Client: The target is a lipid/polyisoprenoid-binding YceI-like domain-containing protein from a Marinimicrobia bacterium, and the site is a mostly helical patch with adjoining loops.

The target sequence is: MNRFIFCLFIGFGFSQTMGLSTSKINYHGSHPLHSWIGTSSEAAGQITYDADTNSGTVTVEVALTSFDSRISSRDSNMLYYTDALDYPIVRFVSTNIEIYGDSLKINGDLSFHGVTKNINSVAIVNFDDGIEVAGSFAIELSDFNVKRPTFLLMQIANTIKIDYAFQAEK

The starting design, a 79-residue minibinder, is: SLSDEELMVALRGVLERIKRQGFVYIEDSGEGFKIVYKYVNKMPPSDPRAIEVASILRNVTPKDDFEAVFKRIIEILER

Predicted structure:
Amino acid sequence: MNRFIFCLFIGFGFSQTMGLSTSKINYHGSHPLHSWIGTSSEAAGQITYDADTNSGTVTVEVALTSFDSRISSRDSNMLYYTDALDYPIVRFVSTNIEIYGDSLKINGDLSFHGVTKNINSVAIVNFDDGIEVAGSFAIELSDFNVKRPTFLLMQIANTIKIDYAFQAEK
Amino acid sequence: SLSDEELMVALRGVLERIKRQGFVYIEDSGEGFKIVYKYVNKMPPSDPRAIEVASILRNVTPKDDFEAVFKRIIEILER
Repeated sequence: MNRFIFCLFIGFGFSQTMGLSTSKINYHGSHPLHSWIGTSSEAAGQITYDADTNSGTVTVEVALTSFDSRISSRDSNMLYYTDALDYPIVRFVSTNIEIYGDSLKINGDLSFHGVTKNINSVAIVNFDDGIEVAGSFAIELSDFNVKRPTFLLMQIANTIKIDYAFQAEK
Repeated sequence: SLSDEELMVALRGVLERIKRQGFVYIEDSGEGFKIVYKYVNKMPPSDPRAIEVASILRNVTPKDDFEAVFKRIIEILER
């Protein structure tokens, strides 16, 4: 009975797949005169974890329109410069995740502005109640062919820092 | 996330505020365009209304009459 129940859940598995129950993504933009944060709580995705192999996957999607920097004109400009009409969704698909205790090294393909690039992120994971993952990485706008707007005769910084926190539950 | 109907109410609210003020503050136009992006991004890309609104968004300039722009967008989206 117990071995058949275990095999049934894995055999139709499809999964140890858990959808995100909460999400938060911050992007950190800067300009020589000031910095800002755009926040989304609307990312969706799935996390898998296989305790037998100590391995997992992550897929996340977030609409660019879901980011709020607390200034509407800044948000609408971001949507213009990222060509959100053509590329409305930022997507991440993990290619490798290494788990070292409560630490993760995550590699994956980030699709943004019609460009897909492999990125690396470090994160902390917690398995106590479902899965919680929090981490960070950075991107260069020029790697994604994003035009950097000029404000007060100076461009925004090419480096955008990203931090995230996700929770997934069965 | 807001429904299509809730987004349209919000967009009409921006337009009414612009009409009452008699000019367009940058935060009012920013709010209006953000709502339009949200509305259009929920539509099928092949919808003729979405295509027409996307063309407006790509060609809008700071010199345009934004009250007229939002009126036109609402007319297209409510077909």

Consultant: The site mixes polar target residues, including T65, S72, S73, D75, S76 and D86, with nonpolar ones such as I71, L79, A84, L85 and P88. The binder faces it with helices 2 and 3. All structures and binding outcomes here are computed predictions, not measurements.

Client: What does the binder replacement set E27→Q/N41→D/R58→H do?

Consultant: It is predicted to diminish binding sharply. In the starting design, E27 hydrogen-bonds to the target's S72 backbone and S73, N41 rests against target P88, and R58 forms a salt bridge with target D86. The variant has no reliable placement. Losing the charges at 27 and 58 may matter, but the effects cannot be separated.

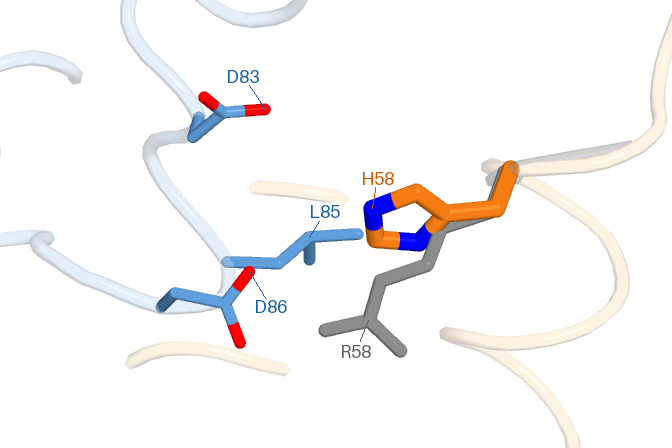
R58→H near target D83, L85 and D86, with the variant overlaid on the earlier pose; old side chains are gray, new ones orange and target residues blue. Throughout, dashed lines are the polar contacts of just the one model drawn; some don't hold up in repeat predictions, and the text doesn't count them.

Client: And G30→S/Y37→R/R58→E, also from the starting design?

Consultant: The complex is predicted to be greatly destabilized, and its arrangement becomes uncertain. Binder Y37 lies against target L79, A84 and L85, a nonpolar surface that probably suits arginine poorly. Glutamate at 58 could repel target D86, and serine adds bulk near target S72, S73 and S76. Any of these might contribute.

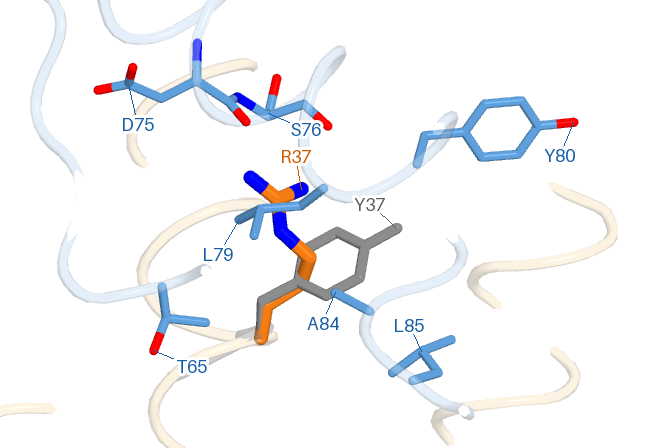
Y37→R overlaid on the earlier pose, near target L79, Y80, A84 and L85.

Client: How about D4→F/G32→A/N41→L?

Consultant: This trial is predicted to boost binding and becomes the best design so far. Leucine at 41, on helix 2, keeps asparagine's contact with target P88 and also reaches L85. Binder K34 gains contact with target S72 and S76 but loses a hydrogen bond to the F67 backbone. Positions 4 and 32 make no lasting target contact, so added nonpolar packing at 41 is a plausible cause, though not an isolated one.

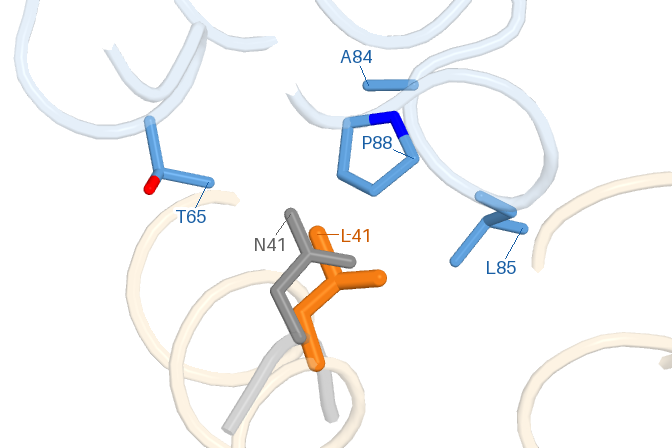
N41→L beside target T65, A84, L85 and P88.

Client: What if that design takes L41→I?

Consultant: That is predicted to diminish binding, so leucine stays. Isoleucine touches target A84 and P88 but no longer L85. It is equally nonpolar but branches closer to the backbone, which suggests that shape matters here.

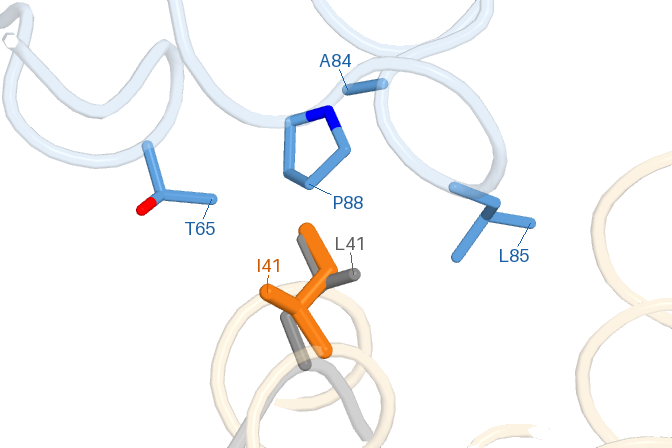
L41→I beside target A84, L85 and P88.

Client: What comes of E27→N/G30→T/K34→H?

Consultant: These replacements are predicted to destabilize the complex severely, leaving no trustworthy model of the interface. On helix 2, E27 provides hydrogen bonds to target S72 and S73, and K34 a salt bridge to target D75. Shorter, largely neutral side chains may fail at both jobs, while threonine may crowd position 30.

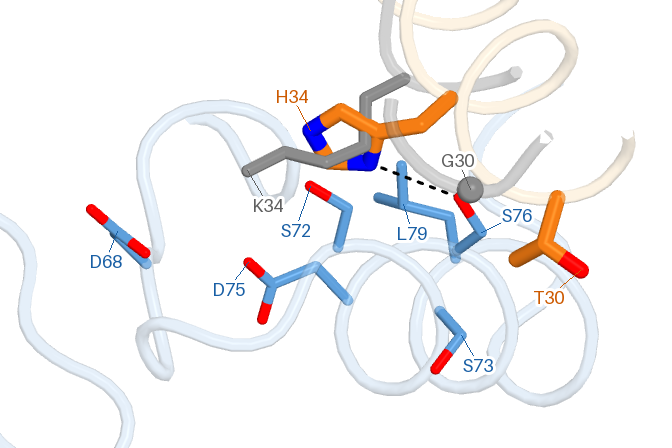
K34→H and G30→T near target S72, S73, D75 and S76.

Client: And F23→H, in a binder loop?

Consultant: It is predicted to stabilize the complex and is carried forward in the best design so far. The contacts do not explain why: neither residue steadily touches the target, and binder K34 even loses its packing against target S72 and S76.

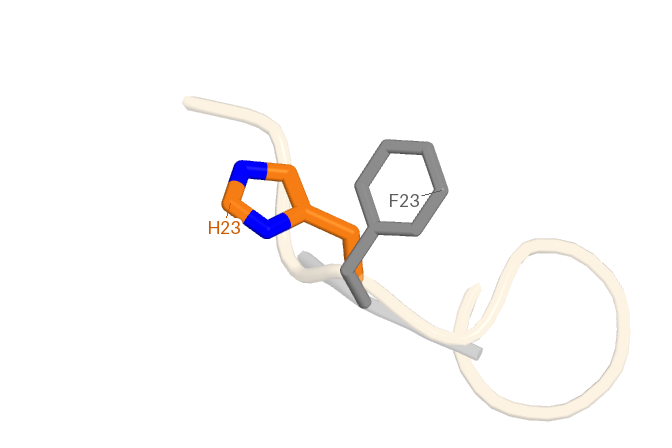
F23→H, with no target residue close enough to be drawn.

Client: How does L41→E fare?

Consultant: It is predicted to diminish binding greatly. Glutamate touches and hydrogen-bonds to target T65 but gives up leucine's contacts with L85 and P88. The polar bond apparently cannot make up for that nonpolar packing.

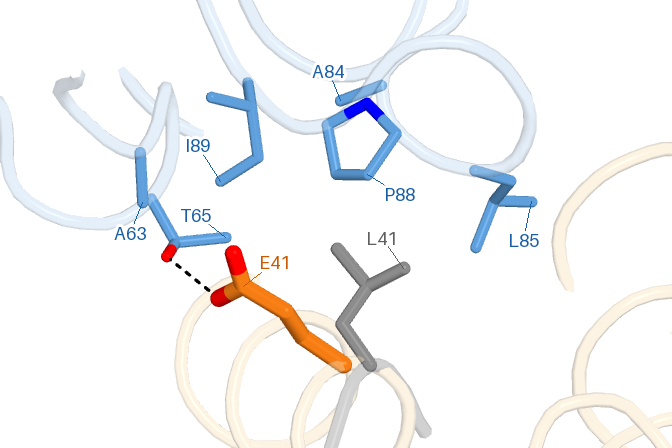
L41→E among target T65, A84, L85 and P88.

Client: What about E27→Y/E31→S?

Consultant: Together they are predicted to destabilize the complex strongly. Tyrosine at 27 leans on target I71 but loses the hydrogen bonds to S72 and S73. Position 31 only grazes target S72 with either residue, and binder K34 regains its bond to the target F67 backbone. The lost bonds at 27 are the likelier cause, though this trial does not isolate them.

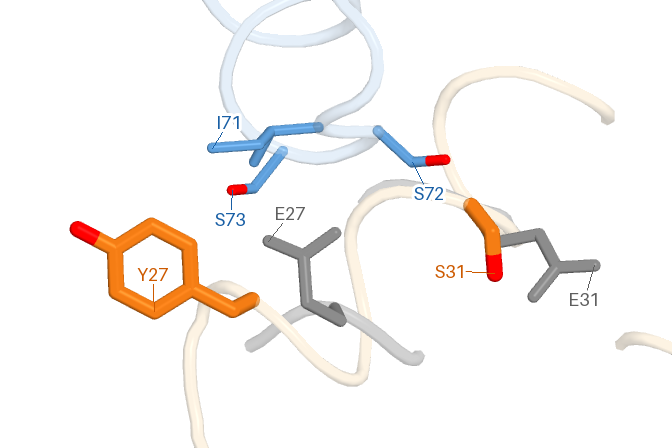
E27→Y and E31→S near target I71, S72 and S73.

Client: What happens with Y37→I, on helix 2?

Consultant: Binding is predicted to diminish steeply. Isoleucine still touches target L79 and L85, and binder E27 gains contact with target S72, but binder R58 loses its packing on L85. The contacts explain this only partly; tyrosine's broad ring may cover the patch better.

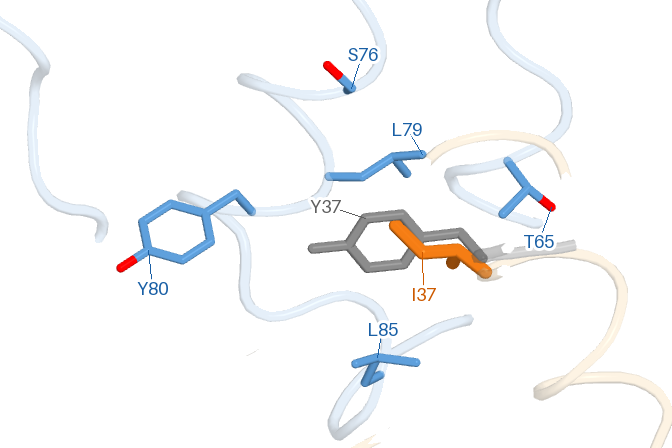
Y37→I near target L79, Y80 and L85.

Client: And I26→Y/G30→Y/R58→H?

Consultant: The set is predicted to destabilize the complex greatly, with no dependable docking. Binder I26 sits against target S73, with G30 close by, so rings at both positions may be too bulky. Histidine at 58 probably also weakens the pairing with target D86.

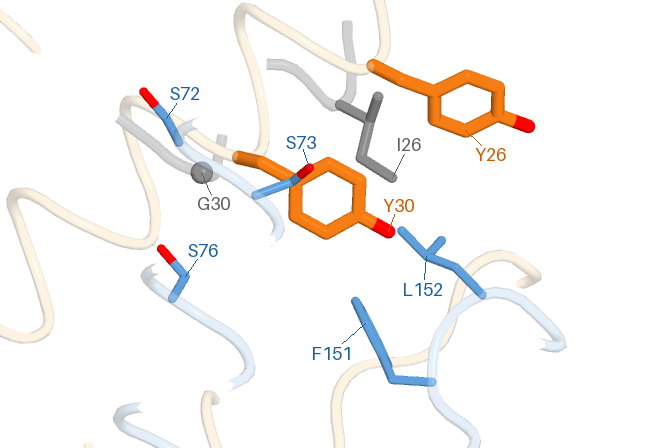
G30→Y and I26→Y near target S72, S73, S76, F151 and L152.

Client: What does G30→N do alone?

Consultant: Even alone, it is predicted to diminish binding sharply, and the binder's position becomes uncertain. Glycine just brushes target S72, S73 and S76. Helix 2 probably passes too close to leave room for a larger residue, which also fits the trials containing serine, threonine or tyrosine here.

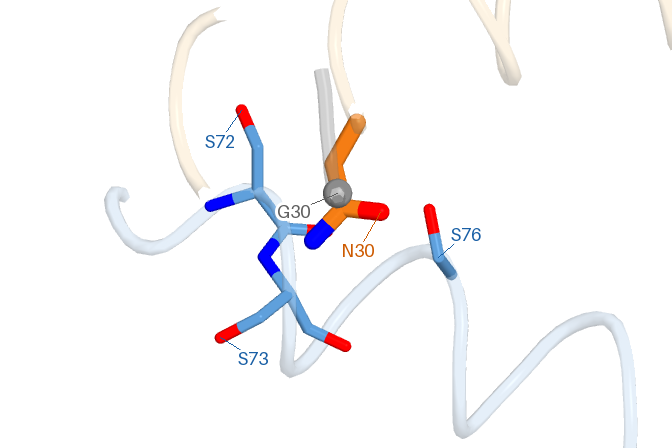
G30→N facing target S72, S73 and S76.

Client: How about E27→A/Y39→L/L41→E?

Consultant: This trial is predicted to destabilize the complex severely. Alanine cannot make E27's hydrogen bonds to target S72 and S73, and binder I26 loses contact with S73. Glutamate at 41 again trades target L85 and P88 for T65, while position 39 has no stable contact either way. L41→E is already very costly alone, so the other replacements' share is unclear.

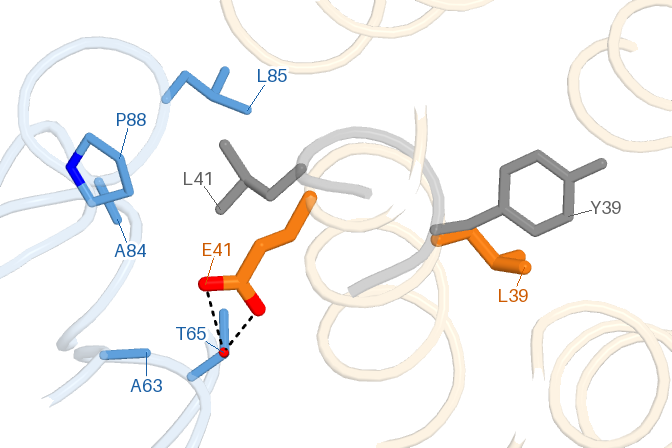
L41→E and Y39→L, with target T65, A84, L85 and P88.

Client: And L57→I, on helix 3?

Consultant: That replacement is predicted to diminish binding drastically. Leucine nestles against target L85, whereas the isoleucine variant cannot be placed with confidence. Branching near the backbone may spoil that fit or disturb the helix.

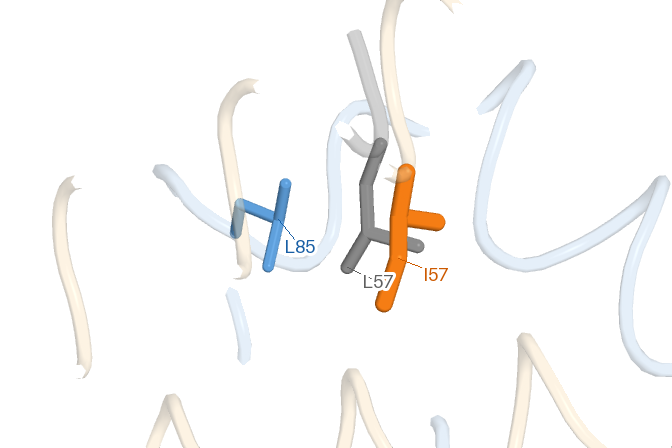
L57→I overlaid on the earlier pose, beside target L85.

Client: What does L41→S give?

Consultant: The complex is predicted to be strongly destabilized. Serine only skims target T65 and loses L85 and P88. Like the isoleucine and glutamate results, this suggests that position 41 needs a nonpolar side chain able to reach L85.

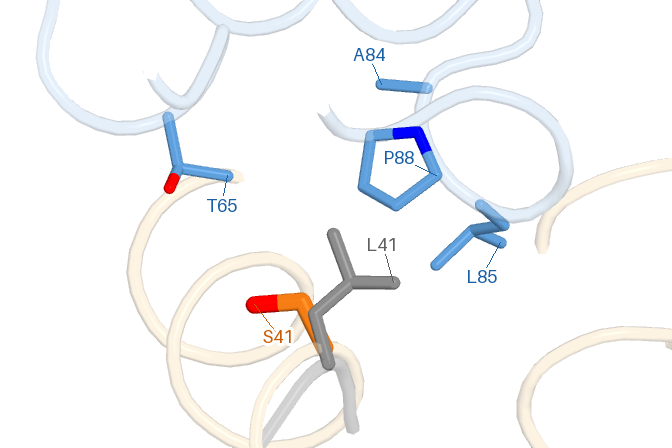
L41→S near target T65, A84, L85 and P88.

Client: What about L11→A/F33→K?

Consultant: The pair is predicted to boost binding, giving a new best design so far. On helix 2, lysine at 33 settles against target S76, which phenylalanine hardly reaches. Binder E27 and K34 regain contact with target S72, and E27 also bonds to the S73 backbone. Flexible, polar lysine may suit this serine-rich surface. Position 11, on helix 1, makes no consistent target contact, but an indirect contribution remains possible.

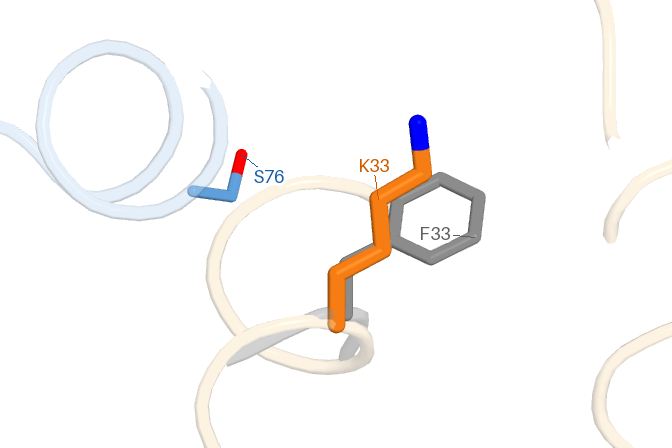
F33→K beside target S76.

Client: And E31→R?

Consultant: It is predicted to leave binding essentially unchanged, so E31 stays. Either residue only grazes target S72, which may be why reversing the charge matters little. Binder E27 gains a hydrogen bond to S72 without evident benefit.

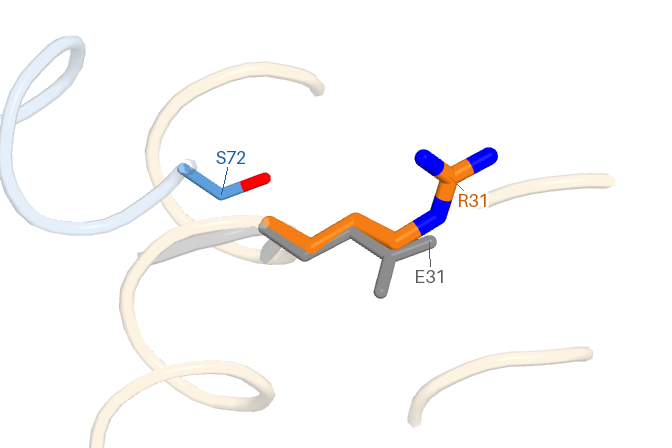
E31→R near target S72.

Client: Which design is best overall?

Consultant: The one carrying D4→F/L11→A/F23→H/G32→A/F33→K/N41→L. It is predicted to boost binding greatly over the start, and its interface is modelled with confidence.

Its sequence is: SLSFEELMVAARGVLERIKRQGHVYIEDSGEAKKIVYKYVLKMPPSDPRAIEVASILRNVTPKDDFEAVFKRIIEILER

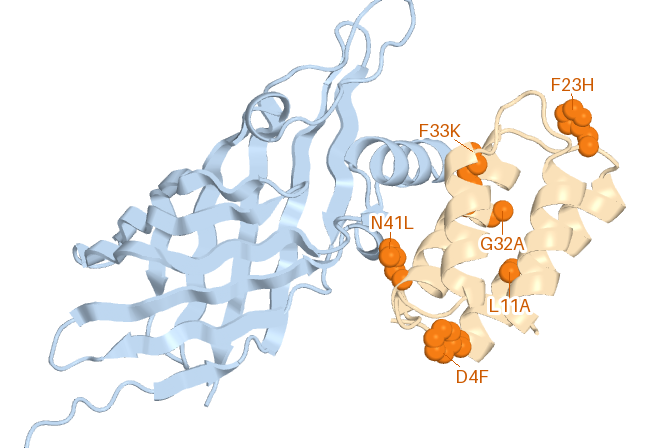
The final complex, with the target pale blue, the binder pale orange and side chains that differ from the start as orange spheres.

Client: So what does this target want from a binder?

Consultant: The predictions favor a well-shaped nonpolar cover for target L85. Binder Y37, L41, A54, L57 and the stalk of R58 surround it, with L41 also reaching target P88, and Y37 touching L79 and bonding to the Y80 backbone. Single replacements support leucine at 41 and 57 and tyrosine at 37.

Along the polar stretch, they favor glycine at binder position 30 and, less certainly, E27 bonding to target S72 and S73, K33 against S76, and K34 and R58 pairing with D75 and D86. Those residues change only in combinations. Histidine is favored at binder position 23 for reasons the contacts do not show.

They disfavor added bulk at 30, serine or glutamate at 41, and isoleucine at 37, 41 or 57, where being nonpolar is apparently not enough.